Engineer: How does a helical binder hold a site made largely of beta strands, where greasy side chains lie among charged and polar ones? The target is U6 snRNA-associated Sm-like protein LSm3 from Sordariomycetes, and the binder is a 75-residue miniprotein.

Target: MADAGEEPHHVSEPLDLVRLLLNEVVFVKLRGDRELKGKLHAYDSHCNLVLGEVEETIYTVDEDDDDDELKTISRKSEMLFVRGDSVVLISPGVPF

Starting binder: SEEDDEEVERILRMFIKAFEELKRNGADDDEDIDALFSVAESYAEENPSPRGQELFDELKREYEEFKRRRRRRRR

Predicted complex (target, then binder):
């Protein structure tokens, strides 16, 4: 490995990357097979978030244990507050 | 600018609404209320605005009153 003086610097803390997503649409994966898509309005050092124009997708399994029937529930909210301890992943919500 | 101030005001009003919803939904866990306030504080610090500051001060008063009531209940 020969990194000759170029700084791959800014091994940024993960929250520094979240800051770059402020005011952008993000995808947030939560514990419990819940997914959010919305505009990132704010965050703090504990990864608590406030999202706007949120669409939440919840993946469930019917009681029949039919593994070819994965049911989804979609919910929309004007704003959603998210506890940081529920956050598994935050990423840009739009493909590059 | 005035557009930035309007955005800040709108978002802080959303924080206030979210705070009221947490109280109404019977949030027995101070952690949710504390976390919401922490995010709102971070937002207000990063986005200074005269009207926004007024709204944040309102939220702060409500938060401190809520916390005083919870301390009395716990004792």
């Amino acid at each position: 490995m020969a990194d000759a003086g170029e700084e791959p610097h800014h091994v940024s803390e993960p929250l520094d990357l979240v800051r770059l997503l402020l005011n952008e649409v993000v995808f947030v994966k939560l514990r419990g097979d819940r997914e959010l898509k919305g505009k990132l309005h704010a965050y703090d050092s504990h990864c608590n978030l406030v999202l706007g124009e949120v669409e939440e997708t919840i993946y469930t399994v019917d009681e029949d244990d039919d593994d070819d029937e994965l049911k989804t529930i979609s919910r929309k909210s004007e704003m959603l507050f998210v506890r940081g301890d529920s956050v598994v992943l935050i990423s840009p919500g739009v493909p590059f | 600018s005035e557009e930035d101030d309007e955005e800040v005001e709108r978002i802080l009003r959303m924080f206030i609404k979210a705070f009221e919803e947490l109280k109404r939904n019977g949030a027995d866990d101070d952690e949710d209320i504390d976390a919401l306030f922490s995010v709102a504080e971070s937002y207000a610090e990063e986005n200074p605005s005269p009207r926004g500051q007024e709204l944040f001060d309102e939220l702060k008063r409500e938060y401190e009153e809520f916390k005083r009531r919870r301390r009395r209940r716990r004792r």

Analyst: All structures and binding effects here are predicted, not measured. The binder's first helix lies against the target's H41, V50, E78 and M79. Its second covers the target's A42 to D44, N48 and F81, with salt bridges to R19 and R83. Each round's swaps are made in the binder and judged against the current lead.

Engineer: Round one is I11T and A18I. I11 rests on the target's H41, while A18 has no steady partner. Does the pair sacrifice binding strength?

Analyst: No, predicted strength improves, and this becomes the current lead. T11 only grazes H41, but I18 reaches the target's V50, M79 and F81. Covering that hydrophobic patch probably helps, though the swaps come together.

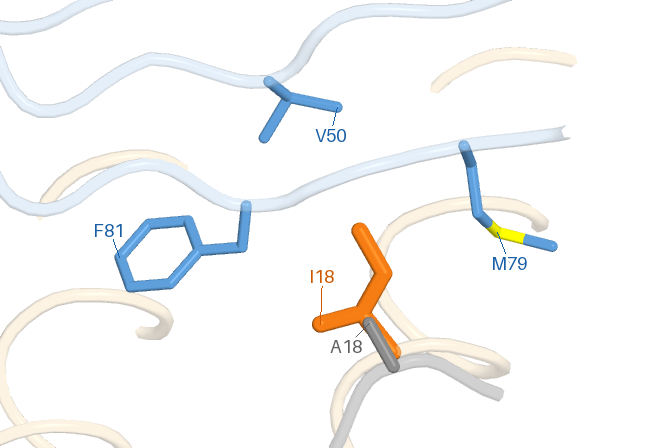
A18I beside the target's V50, M79 and F81, with the old side chain gray, the new one orange and target residues blue. Dashes in these pictures mark polar contacts in a single prediction; some don't hold up in repeat predictions, and the text doesn't count them.

Engineer: Next come T11L, K17W and V39K. T11 skims the target's H41, K17 lies on M79, and V39 sits against A42, Y43, D44 and N48. Is this variant a stronger binder?

Analyst: No, it's predicted to be far weaker, with no reliable placement on the target. Lysine may be too long and charged for valine's close quarters.

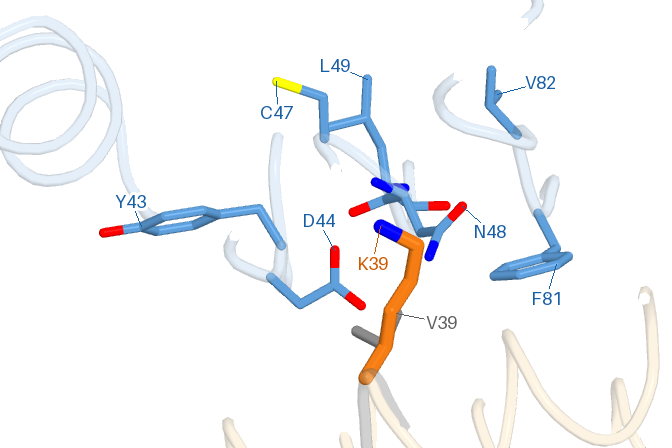
V39K laid onto the earlier pose, near the target's Y43, D44, N48 and F81.

Engineer: I18 covers the hydrophobic patch, D32 pairs with the target's R83, and E46 with its R19. What do I18N, D32G and E46L do to affinity?

Analyst: They lower predicted affinity sharply, and no dependable complex emerges. Removing the acids behind those salt bridges and putting an amide on a greasy surface could each contribute.

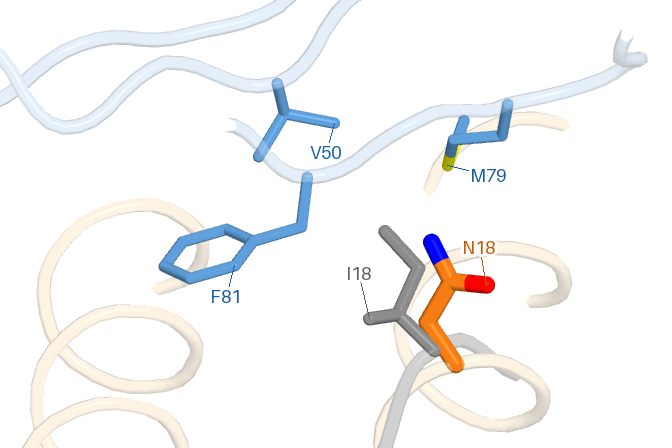
I18N with the target's V50, M79 and F81.

Engineer: Take K17I, L36F and S38N. K17 touches the target's M79, L36 meets F81, and S38 hydrogen-bonds to D44. Would this variant lose grip?

Analyst: Yes, its modelled grip loosens. F36 keeps the target's F81 and adds V50, N38 still bonds to D44, and the binder's L22 now meets F81. However, I17 loses M79, perhaps because isoleucine lacks lysine's reach.

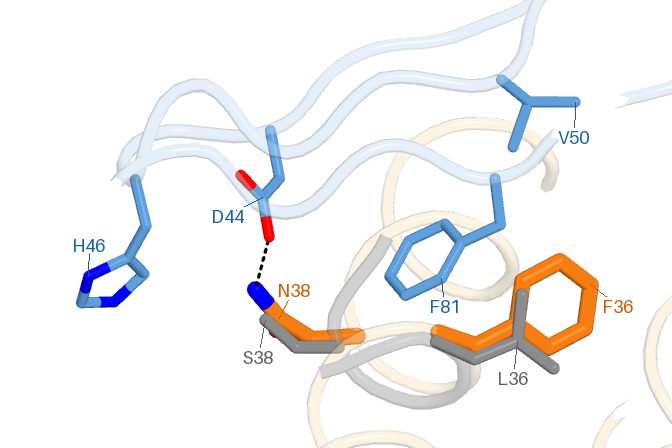
L36F and S38N with the target's D44, H46, V50 and F81.

Engineer: A35 lies against the target's F81, and V39 against A42 to D44 and N48. Do A35Y and V39Y reduce binding?

Analyst: Yes, predicted binding falls steeply, leaving no trustworthy pose. These positions are one helical turn apart and face the target, so bulky rings probably hold the helix away.

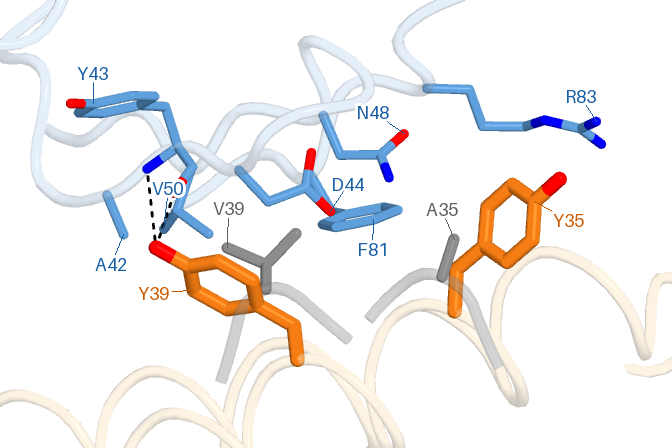
V39Y and A35Y near the target's A42, Y43, D44, N48 and F81.

Engineer: Now V39Y comes with K17W and E46Q. V39 has those same neighbours, K17 contacts the target's M79, and E46 pairs with R19. Is strength sacrificed?

Analyst: Yes, heavily in the prediction, and the docking is uncertain. Crowding at binder position 39 is again plausible, but the tryptophan and the lost charge could matter too.

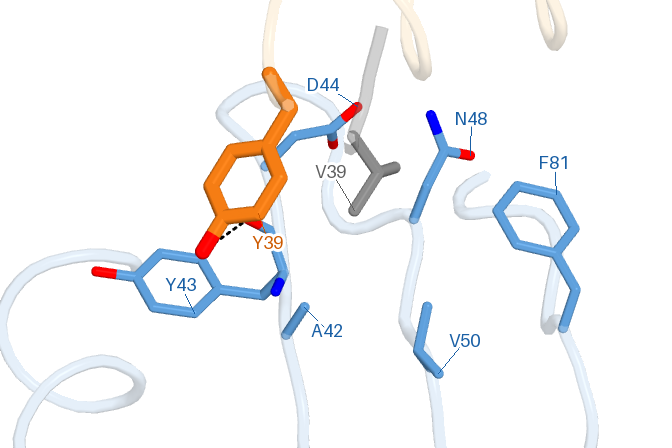
V39Y among the target's A42, Y43, D44, N48, V50 and F81.

Engineer: Consider I18R, E21L and Y43I. I18 covers the target's V50, M79 and F81, E21 brushes M79, and the binder's Y43 leans on the target's A42. Is this a stronger binder?

Analyst: No, it's expected to be much weaker, and its position is unresolved. Arginine would bring charge into the hydrophobic patch, while isoleucine may not replace the ring's cover over A42.

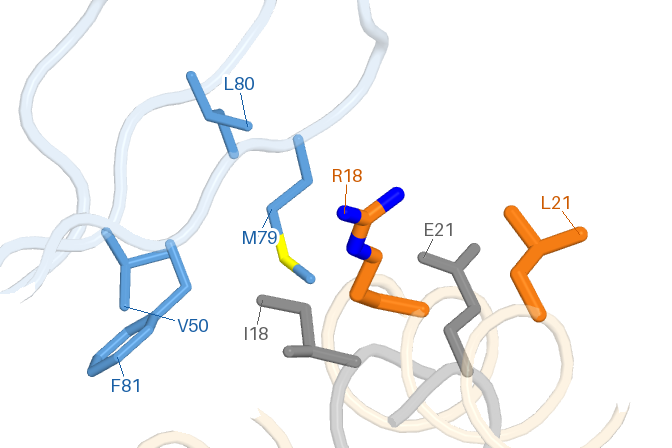
I18R and E21L with the target's V50, M79, L80 and F81.

Engineer: F15 rests on the target's A42 and V50, E21 grazes M79, and A35 meets F81. What do F15W, E21R and A35V do to affinity?

Analyst: Computed affinity drops a long way, with no credible binding arrangement. Tryptophan and valine both add bulk where the helices already meet the target, which may spoil the fit.

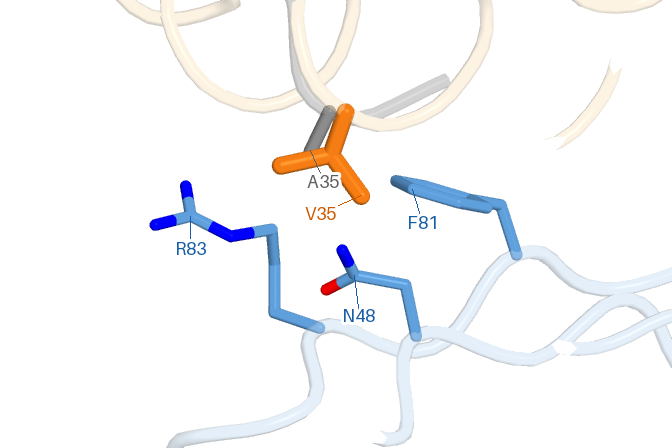
A35V laid onto the earlier pose, beside the target's N48, F81 and R83.

Engineer: Then E7R, K17R and R71A. E7 forms a salt bridge with the target's K39 and a hydrogen bond with H41. K17 lies on M79, and R71 has no lasting target contact. Would the grip loosen?

Analyst: No, the predicted grip tightens, making this the current lead. R7 merely brushes the target's N23, R17 keeps M79, and A71 stays out of contact. The contacts don't explain the gain.

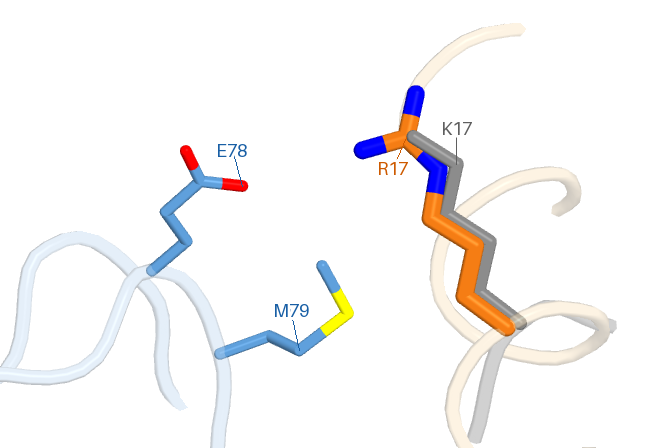
K17R beside the target's E78 and M79.

Engineer: R7 skims the target's N23, I18 now sits on M79 and F81, and S38 lightly meets D44. Do R7E, I18P and S38P reduce binding?

Analyst: Yes, greatly, according to a prediction that yields no reliable complex. Proline cannot donate a backbone hydrogen bond, so placing one inside each binding helix likely distorts both.

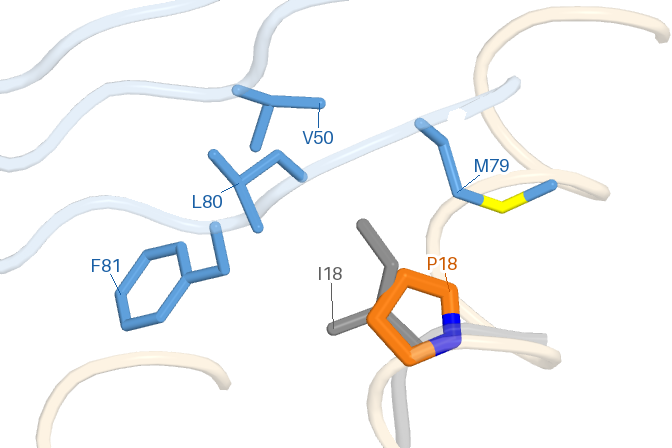
I18P laid onto the earlier pose, with the target's V50, M79, L80 and F81.

Engineer: How about T11R, F15V and E46D? T11 grazes the target's H41, F15 covers A42 and V50, and E46 has no steady partner in this lead. Do they sacrifice strength?

Analyst: Yes, predicted strength falls. R11 hydrogen-bonds to the target's N23 and H41 but approaches the similarly charged K39. V15 loses A42 and scarcely reaches V50, and D46 remains unpaired. Repulsion and lost hydrophobic cover may outweigh the new bonds.

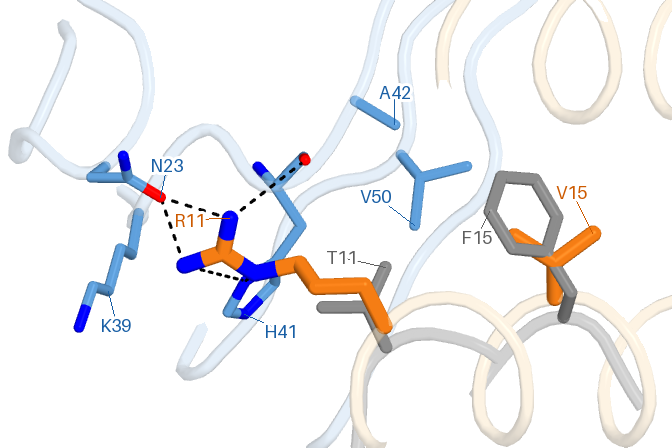
T11R and F15V with the target's N23, K39, H41, A42 and V50.

Engineer: R7 brushes the target's N23, M14 lies across H41 and M79, and F15 across A42 and V50. Do R7E, M14I and F15Q make a stronger binder?

Analyst: No, a far weaker one in the model. E7 regains its salt bridge with the target's K39, and I14 keeps methionine's partners. Q15 touches V50 but loses A42, and the binder's D32 fits less closely against R83. A polar group replacing the ring is a plausible cost.

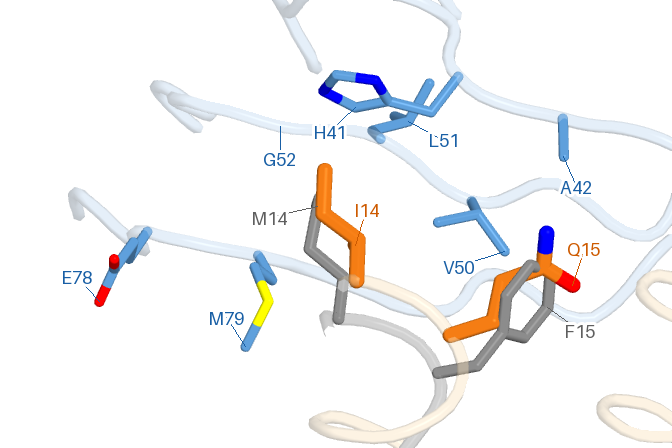
M14I and F15Q near the target's H41, A42, V50 and M79.

Engineer: F15 contacts the target's A42 and V50, R17 lies along M79, and E31 just reaches R83. What do F15W, R17I and E31R do to affinity?

Analyst: They cut predicted affinity severely, and the pose is uncertain. Tryptophan may be oversized, isoleucine may fall short of M79, and R31 could repel the target's R83.

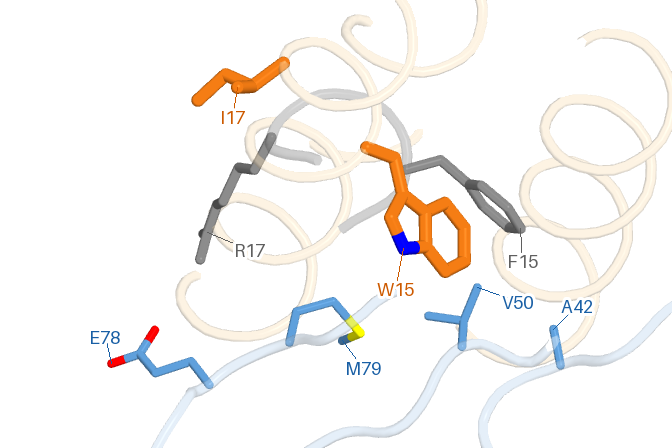
F15W and R17I with the target's A42, V50, E78 and M79.

Engineer: Next are L12F, A35G and S42T. A35 touches the target's F81, while L12 and S42 make no steady target contact. Would this variant lose grip?

Analyst: No, its grip is expected to tighten, and it becomes the current lead. F12 still has no partner, G35 skims the target's D44, N48 and F81, and T42 rests against D44. The binder's S38 bonds to D44, M14 reaches V50, and I18 trades F81 for V50. Glycine may let the helix settle closer, consistent with the results for larger residues there, but no swap is isolated.

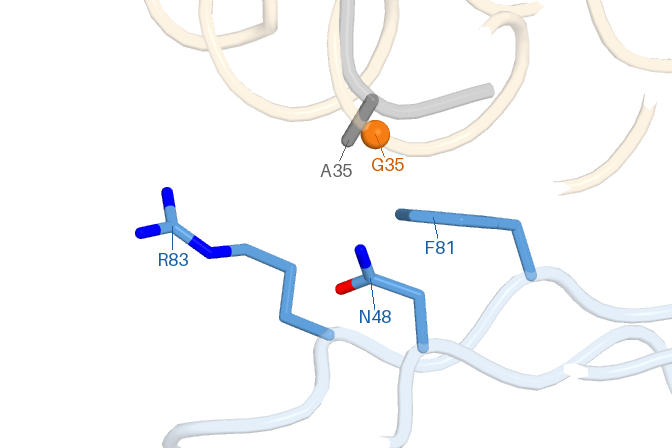
A35G beside the target's N48, F81 and R83.

Engineer: R17 now pairs with the target's E78 and lies on M79. I18 covers V50 and M79, and V39 still meets A42 to D44 and N48. Do R17A, I18T and V39I reduce binding?

Analyst: Yes, predicted binding drops drastically, without a dependable pose. Alanine cannot make the salt bridge, threonine is less hydrophobic, and even one extra carbon may crowd position 39.

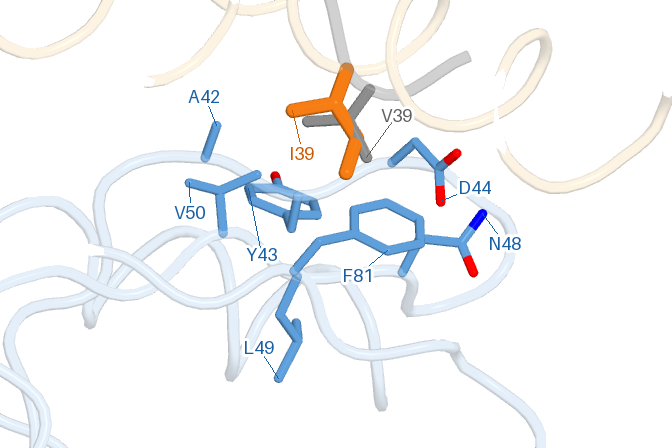
V39I near the target's A42, Y43, D44, N48 and V50.

Engineer: With I18 on the target's V50 and M79, and V39 against A42 to D44 and N48, do I18L and V39S sacrifice strength?

Analyst: Yes, the computed loss is large. L18 keeps its partners and adds the target's L80. S39 loses A42 and only grazes Y43, D44, N48 and F81, and the binder's E46 loses its bridge to R19. Serine probably underfills valine's space, though leucine may share responsibility.

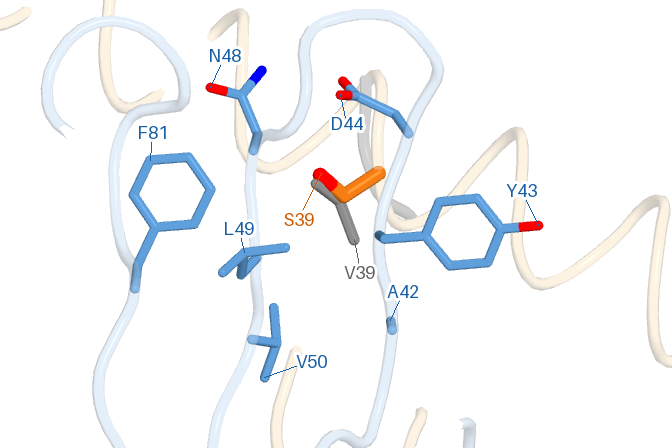
V39S near the target's A42, Y43, D44, N48 and F81.

Engineer: Which design comes out best overall?

Analyst: The lead from round fourteen, carrying E7R, I11T, L12F, K17R, A18I, A35G, S42T and R71A. It is predicted to bind far better than the start, with a confidently modelled interface.

Final binder: SEEDDERVERTFRMFIRIFEELKRNGADDDEDIDGLFSVAETYAEENPSPRGQELFDELKREYEEFKRRRARRRR

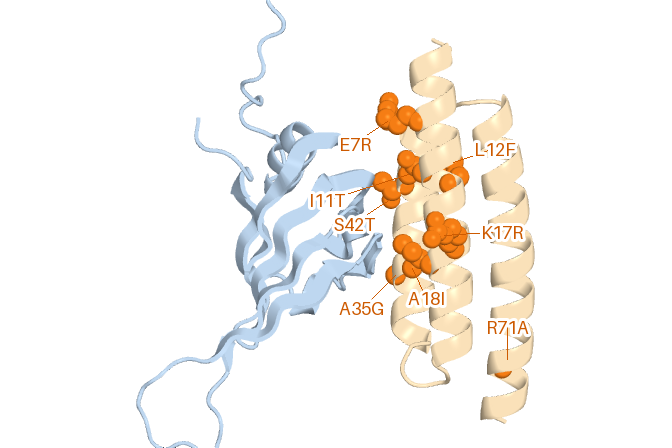
The whole final complex, with the target pale blue, the binder pale orange and side chains that differ from the start as orange spheres.

Engineer: So what does this target want from a binder?

Analyst: On the first helix, the predictions favor hydrophobic M14, F15 and I18 over the target's H41, A42, V50 and M79, plus a long, positive residue at 17 reaching E78 and M79.

On the second, they favor glycine or alanine at 35 and valine at 39, where every variant with a larger or more polar residue fares much worse. Around these, the binder's L36 meets the target's F81, its Y43 covers A42, and its S38 and T42 attend D44. Acids at binder positions 31, 32 and 46 pair with the target's R83 and R19.

The predictions argue against bulk at 35 and 39, polar residues at 15 and 18, tryptophan or valine at 15, and proline within either binding helix. Because the swaps always come in groups, each preference remains an inference.